The site on this DUF4258 domain-containing protein from the Microgenomates group poses a mixed chemical problem. Aromatic and aliphatic side chains, which favor burial, lie among acidic, basic and polar groups that need partners once water is displaced. The binder is an antibody Fv, numbered sequentially along each chain. All structures and binding outcomes here are computed predictions, and none is an experimental measurement.

Target sequence: MKIILTKHVLKRLEERNIKGVWAKQCAKEPDFVFPAGDNKKAYLKDLGKNYLKVIIVEEGVNLVILTAYWFAKSRLKRYNPN

Starting design: VH: QVQLVQSGSELKKPGASVKVSCKASGYTYKNSSSHWVRQAPGQGLEWMGWIKIDTGEPTYADDFKGRFVFSLDTSVSTAYLQISSLKAEDTAVYYCARINKSTQHIAYWGQGTLVTVSS VL: DIVMTQSPLSLPVTPGEPASISCKSSQSLFLEQFGLNALAWYLQKPGQSPQLLIYWATYRASGVPDRFSGSGSGTDFTLKISRVEAEDVGVYYCKQSYHLQAFGQGTKLEIK

## Light-chain F34W/L36M

Light-chain Phe34 rests against target Phe34, Leu44, Phe71 and Leu76, and light-chain Leu36 against target Phe34 and Pro35. In the complex, F34W/L36M is predicted to reduce affinity sharply. Both replacements keep these partners, but hydrogen bonds from heavy-chain Lys101 and light-chain Gln33 to the target backbone disappear. Extra bulk may unsettle the fit, though neither swap is isolated.

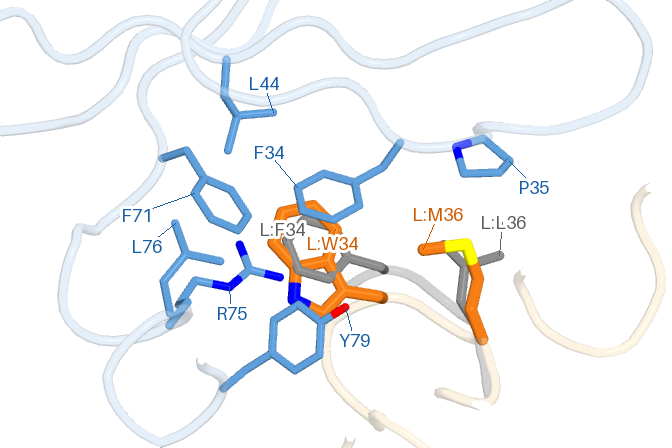
Light-chain F34W/L36M near target Phe34, Pro35, Leu44, Phe71 and Leu76, with old side chains gray, new ones orange and target residues blue. Only one of the repeated predictions is pictured each time, with dashes for its possible hydrogen bonds; the text follows the consensus of the predictions, so the two can differ.

## Light-chain W56R/Y98K

Light-chain Trp56 lies against target Phe34, Pro35 and Tyr79, while light-chain Tyr98 grazes target Arg78 and Tyr79. With W56R/Y98K applied, predicted binding is greatly reduced. The complex cannot be placed reliably, so its contacts are unknown. Losing aromatic surface and adding positive charge near target Arg78 are both plausible causes.

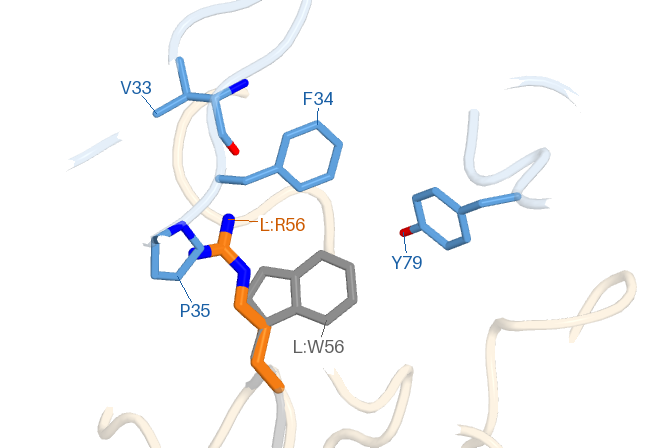
Light-chain W56R laid onto the earlier pose, beside target Phe34, Pro35 and Tyr79.

## Light-chain Y59V

Light-chain Tyr59 covers target Pro35. Grafting Y59V onto the running best greatly loosens its modelled grip. Valine makes no lasting contact with the target. Aromatic faces pair well with proline rings, and valine is probably too short to substitute.

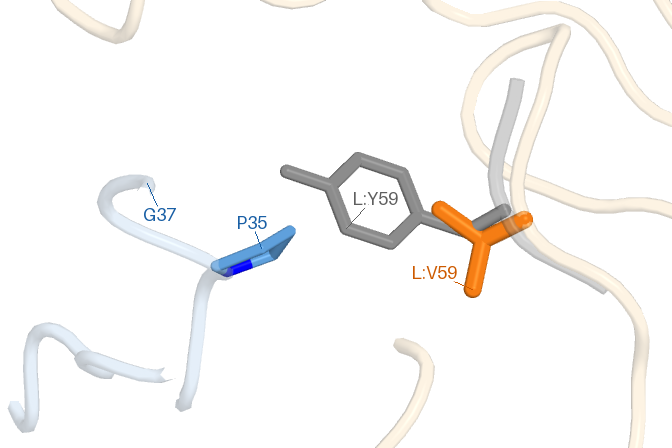
Light-chain Y59V beside target Pro35 and Gly37.

## Heavy-chain Y29R and light-chain S97E

Heavy-chain Tyr29 leans on target Asp31 and hydrogen-bonds to its backbone and to target Asn82; light-chain Ser97 skims target Tyr79. The Y29R/S97E mutant is expected to bind about as well as the running best, which remains the starting design. Arg29 only brushes target Pro30, and Glu97 target Tyr79 and Pro81. Contacts shift elsewhere, with light-chain Tyr98 engaging target Arg78 and Asn80, perhaps offsetting the losses.

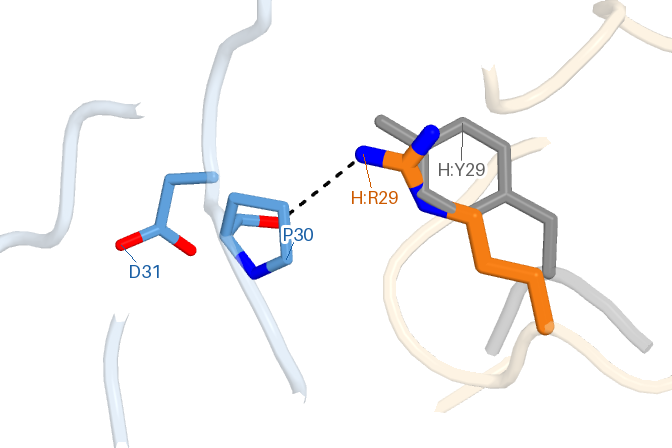
Heavy-chain Y29R near target Pro30 and Asp31, with the old binder laid onto the new pose.

## Heavy-chain Y29R/K101S

Tyr29 is again replaced, now with heavy-chain Lys101, which hydrogen-bonds to the target Pro30 backbone and touches target Val33. The predicted outcome of Y29R/K101S is a loss of binding. Arg29 keeps only the bond to the target Asp31 backbone, and Ser101 forms a backbone-to-backbone bond with target Val33. Lost side-chain packing may be responsible, but the swaps cannot be separated.

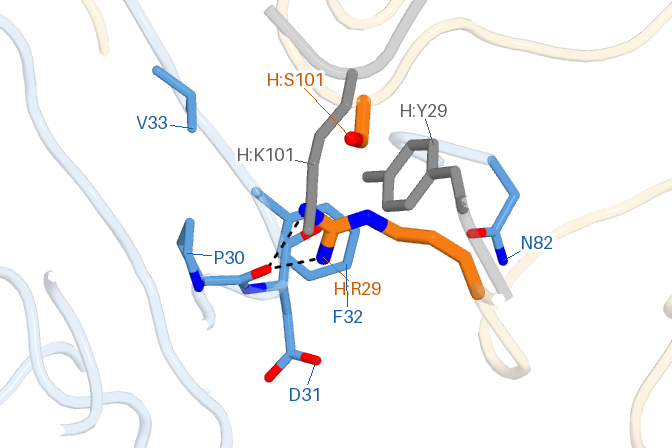
Heavy-chain Y29R/K101S beside target Pro30, Asp31, Val33 and Asn82.

## Heavy-chain Q104W and light-chain Q33R

Heavy-chain Gln104 sits against target Phe32 and Phe34; light-chain Gln33 touches target Phe71 and hydrogen-bonds to the target Arg75 backbone. The Q104W/Q33R variant shows poorer predicted binding. The pose moves, with Trp104 meeting target Asp31, Phe32 and Val33, and Arg33 approaching the like-charged target Arg75. Bulk, repulsion or both could explain the decline.

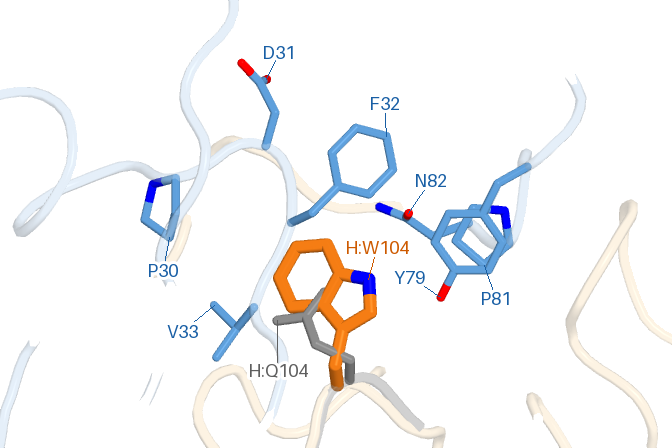
Heavy-chain Q104W near target Asp31, Phe32 and Val33, with the old binder laid onto the new pose.

## Heavy-chain N31R and light-chain G35N

Heavy-chain Asn31 hydrogen-bonds through its backbone to target Asn82, and light-chain Gly35 has no persistent contact. In the complex, N31R/G35N is predicted to enhance affinity, and it becomes the running best. Arg31 lies along target Asp31, forms a salt bridge with target Asp46 and hydrogen-bonds to target Tyr51. A long cation suits this acidic patch, although Asn35, still out of contact, may contribute indirectly.

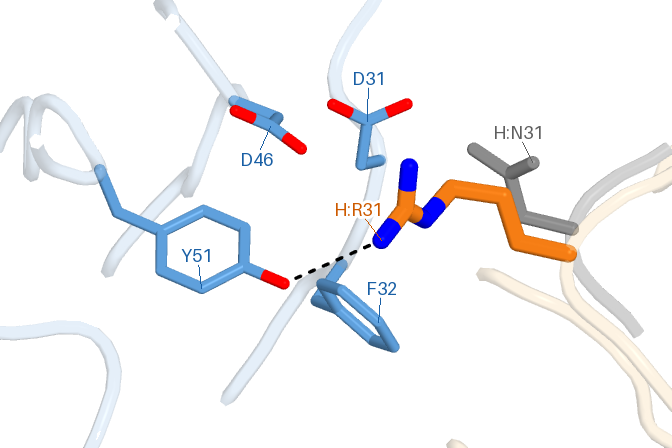
Heavy-chain N31R among target Asp31, Phe32, Asp46 and Tyr51.

## Heavy-chain Y29D

Heavy-chain Tyr29 still engages target Asp31 and Asn82. With Y29D applied, binding is presumably reduced. Asp29 loses touch with the target, heavy-chain Arg31 releases target Tyr51, and heavy-chain Ser33 and Trp50 lose contacts with target Asn82. A short carboxylate probably cannot replace the ring and may be repelled by target Asp31.

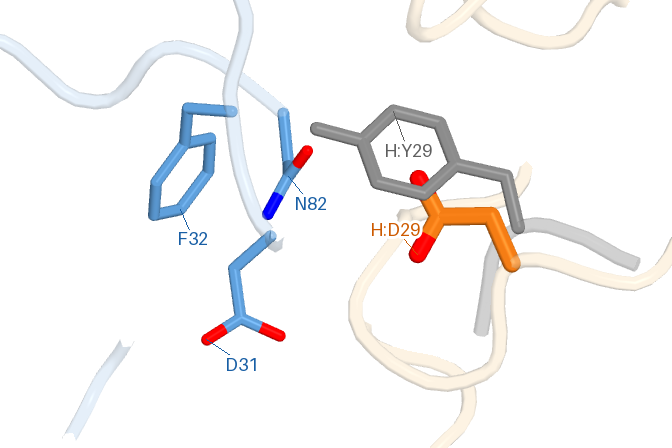
Heavy-chain Y29D near target Asp31, Phe32 and Asn82.

## Light-chain Q33E

Light-chain Gln33 now rests on target Arg75 and bonds to its backbone. Grafting Q33E onto the running best leaves its predicted grip essentially unchanged, and the swap is not kept. Glu33 retains the packing but loses the hydrogen bond and forms no salt bridge. General attraction to this basic region may compensate.

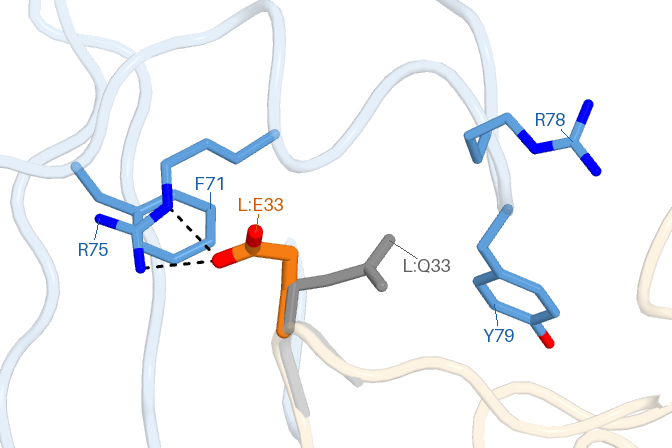
Light-chain Q33E near target Phe71, Arg75 and Arg78.

## Light-chain S97R

Light-chain Ser97 makes only glancing contact with target Tyr79. The S97R mutant is expected to bind much as the running best does and is not retained. Arg97 lies against target Tyr79 and Pro81, hydrogen-bonding to Tyr79 and the Asn80 and Pro81 backbone, while heavy-chain Tyr29 releases target Asn82. The cost of desolvating and ordering arginine may cancel its added contacts.

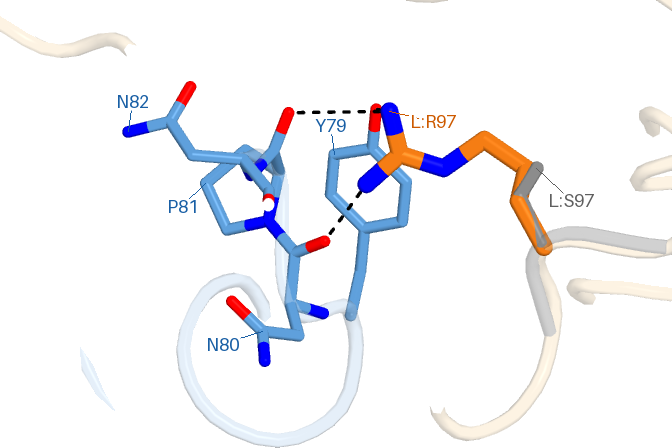
Light-chain S97R beside target Tyr79, Asn80 and Pro81.

## Light-chain F34Y

Light-chain Phe34 occupies the hydrophobic cluster of target Phe34, Leu44, Phe71 and Leu76. The computed outcome of F34Y is a loss of binding. Tyrosine keeps the target phenylalanines but loses the leucines, suggesting that its hydroxyl is poorly accommodated in this nonpolar setting.

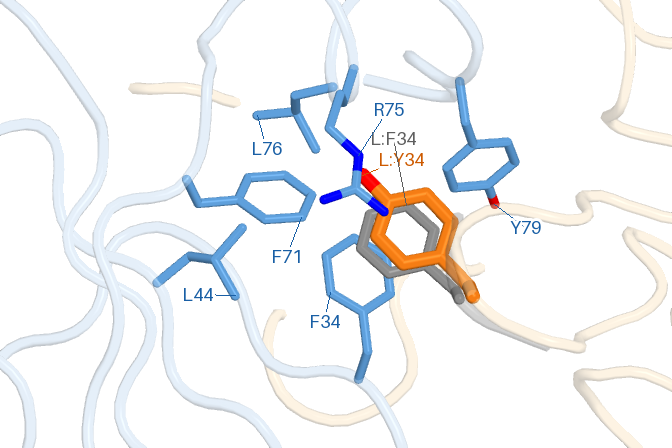
Light-chain F34Y among target Phe34, Leu44, Phe71 and Leu76.

## Heavy-chain Y29E

This swap replaces the heavy-chain tyrosine that contacts target Asp31 and Asn82. The Y29E variant shows weaker modelled binding. Glu29 finds no stable partner, and heavy-chain Trp50 loses target Asn82. Greater length does not rescue the carboxylate, so the missing ring or the charge is the likelier problem.

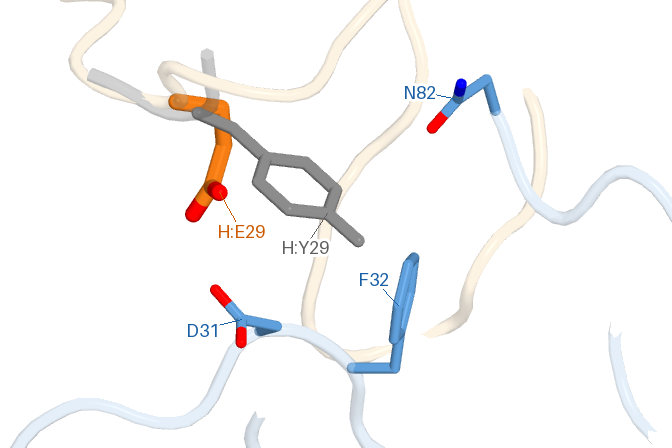
Heavy-chain Y29E near target Asp31, Phe32 and Asn82.

## Light-chain Q101D

Light-chain Gln101 has no regular contact with the target. In the complex, Q101D is predicted to enhance affinity, and it joins N31R/G35N in the running best. Asp101 also stays out of contact, and heavy-chain Tyr29 loses its bond to target Asn82. The contacts do not explain the gain.

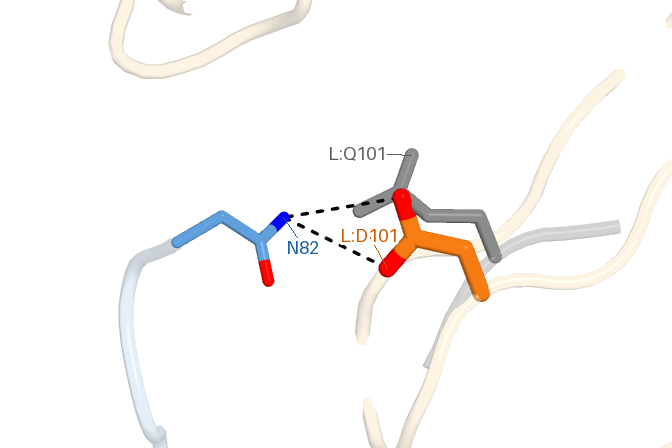
Light-chain Q101D with target Asn82.

## Light-chain L31H/Y98N

Light-chain Leu31 rests on target Tyr79, and light-chain Tyr98 lightly touches target Arg78 and Tyr79. With L31H/Y98N applied, predicted binding is reduced. His31 makes no sustained contact, and Asn98 only grazes target Arg78. The pair probably costs hydrophobic cover over target Tyr79, with each swap's share unresolved.

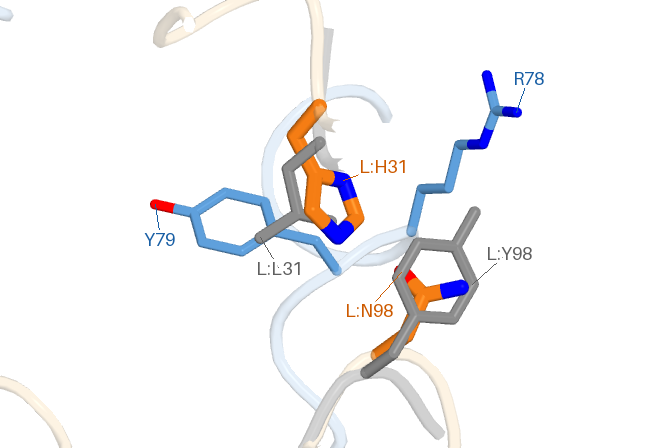
Light-chain L31H/Y98N near target Arg78 and Tyr79.

## Heavy-chain I53L

Heavy-chain Ile53 makes no consistent target contact. Grafting I53L onto the running best leaves its modelled grip about the same, and the swap is dropped. Leu53 is likewise unengaged; heavy-chain Gln104 gains a hydrogen bond to target Tyr79, while heavy-chain Arg31 loses a salt bridge with target Asp31. A conservative change outside the contact surface plausibly matters little.

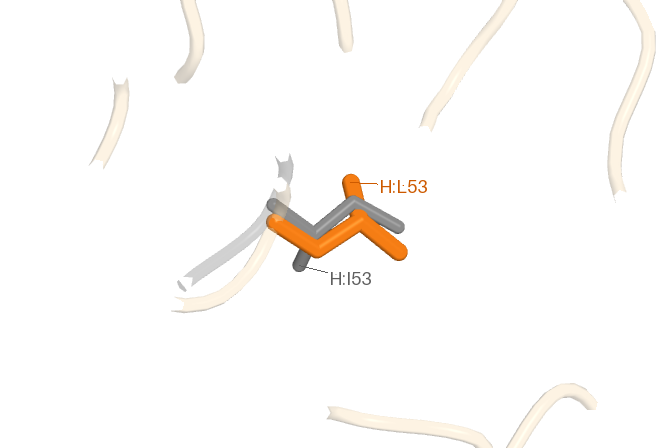
Heavy-chain I53L, with no target residue close enough to draw.

## Light-chain F34Y with Asp101 present

Light-chain Phe34 still contacts target Phe34, Leu44, Phe71 and Leu76. The F34Y mutant is expected to bind less avidly than the running best. Tyrosine now keeps target Leu76 and adds target Tyr79, but again loses target Leu44. The repetition suggests that an unsubstituted ring fits this cluster better.

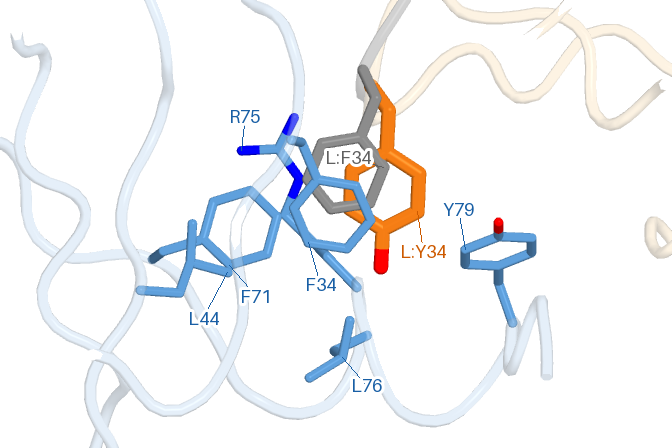
Light-chain F34Y among target Phe34, Leu44, Phe71, Leu76 and Tyr79.

## Heavy-chain Y29Q/S33A

Heavy-chain Tyr29 lies on target Asp31 and bonds to its backbone, while heavy-chain Ser33 touches target Asn82. The predicted outcome of Y29Q/S33A is a large loss of binding. Gln29 disengages, Ala33 keeps its contact, and heavy-chain His35 gains a bond to the target Asn82 backbone. Because glutamine is neutral, the result hints that tyrosine's ring matters beyond charge, though S33A may contribute.

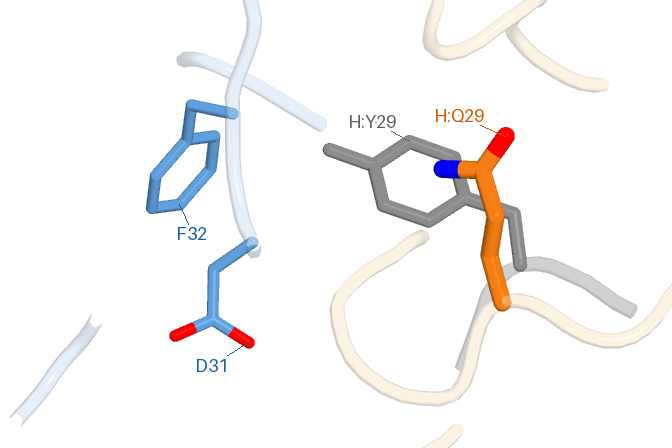
Heavy-chain Y29Q near target Asp31 and Phe32.

## Heavy-chain Y29T/R31I

Heavy-chain Tyr29 holds target Asp31, while heavy-chain Arg31 lies against target Asp31 and Phe32 and forms salt bridges with target Asp31 and Asp46. The Y29T/R31I variant shows far poorer predicted binding. Neither replacement maintains contact. These shorter, branched side chains probably lack the reach and charge that the acidic patch favors.

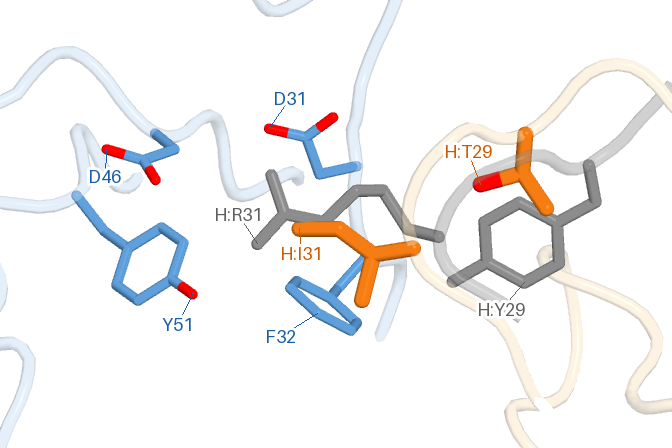
Heavy-chain Y29T/R31I near target Asp31, Phe32, Asp46 and Tyr51.

## The resulting design

The best design overall carries heavy-chain N31R and light-chain G35N/Q101D. It is predicted to bind better than the starting design, with a confidently modelled interface that also includes a salt bridge between light-chain Glu32 and target Arg78.

Final design: VH: QVQLVQSGSELKKPGASVKVSCKASGYTYKRSSSHWVRQAPGQGLEWMGWIKIDTGEPTYADDFKGRFVFSLDTSVSTAYLQISSLKAEDTAVYYCARINKSTQHIAYWGQGTLVTVSS VL: DIVMTQSPLSLPVTPGEPASISCKSSQSLFLEQFNLNALAWYLQKPGQSPQLLIYWATYRASGVPDRFSGSGSGTDFTLKISRVEAEDVGVYYCKQSYHLDAFGQGTKLEIK

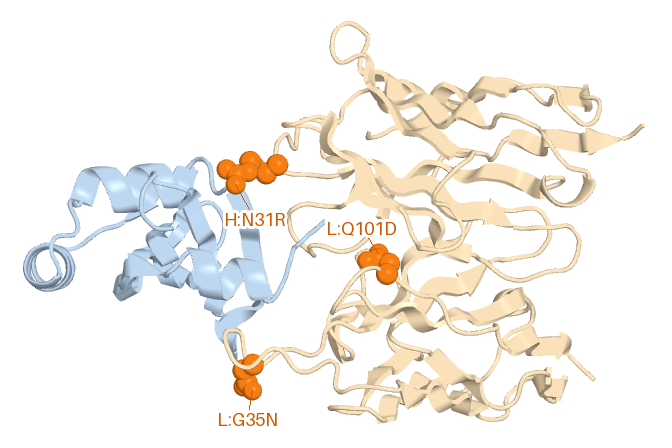
The final complex, with the target pale blue, the binder pale orange and side chains that differ from the start as orange spheres.

The predictions favor close-fitting hydrophobic cover from the light chain: Phe34 in the cluster of target Phe34, Leu44, Phe71 and Leu76, and Tyr59 over target Pro35. Light-chain Trp56, Leu36 and Leu31 extend this cover across target Phe34, Pro35 and Tyr79, though their support comes only from paired swaps.

On the heavy chain, the predictions favor a long cation at position 31, facing target Asp31 and Asp46, and tyrosine at position 29, where only arginine is tolerated, and only in one pairing. Heavy-chain Lys101 and Gln104 line the target stretch from Pro30 to Phe34 and appear worth keeping. Light-chain Asp101 is also favored, for reasons the contacts do not reveal.

The predictions argue against acids at heavy-chain position 29, a hydroxyl on the light-chain Phe34 ring and a short side chain over target Pro35. Less certainly, they disfavor extra bulk at light-chain positions 34 and 36 or heavy-chain position 104, and positive charge beside target Arg75. Added hydrogen bonds to the target's C-terminal loop do not by themselves improve predicted binding.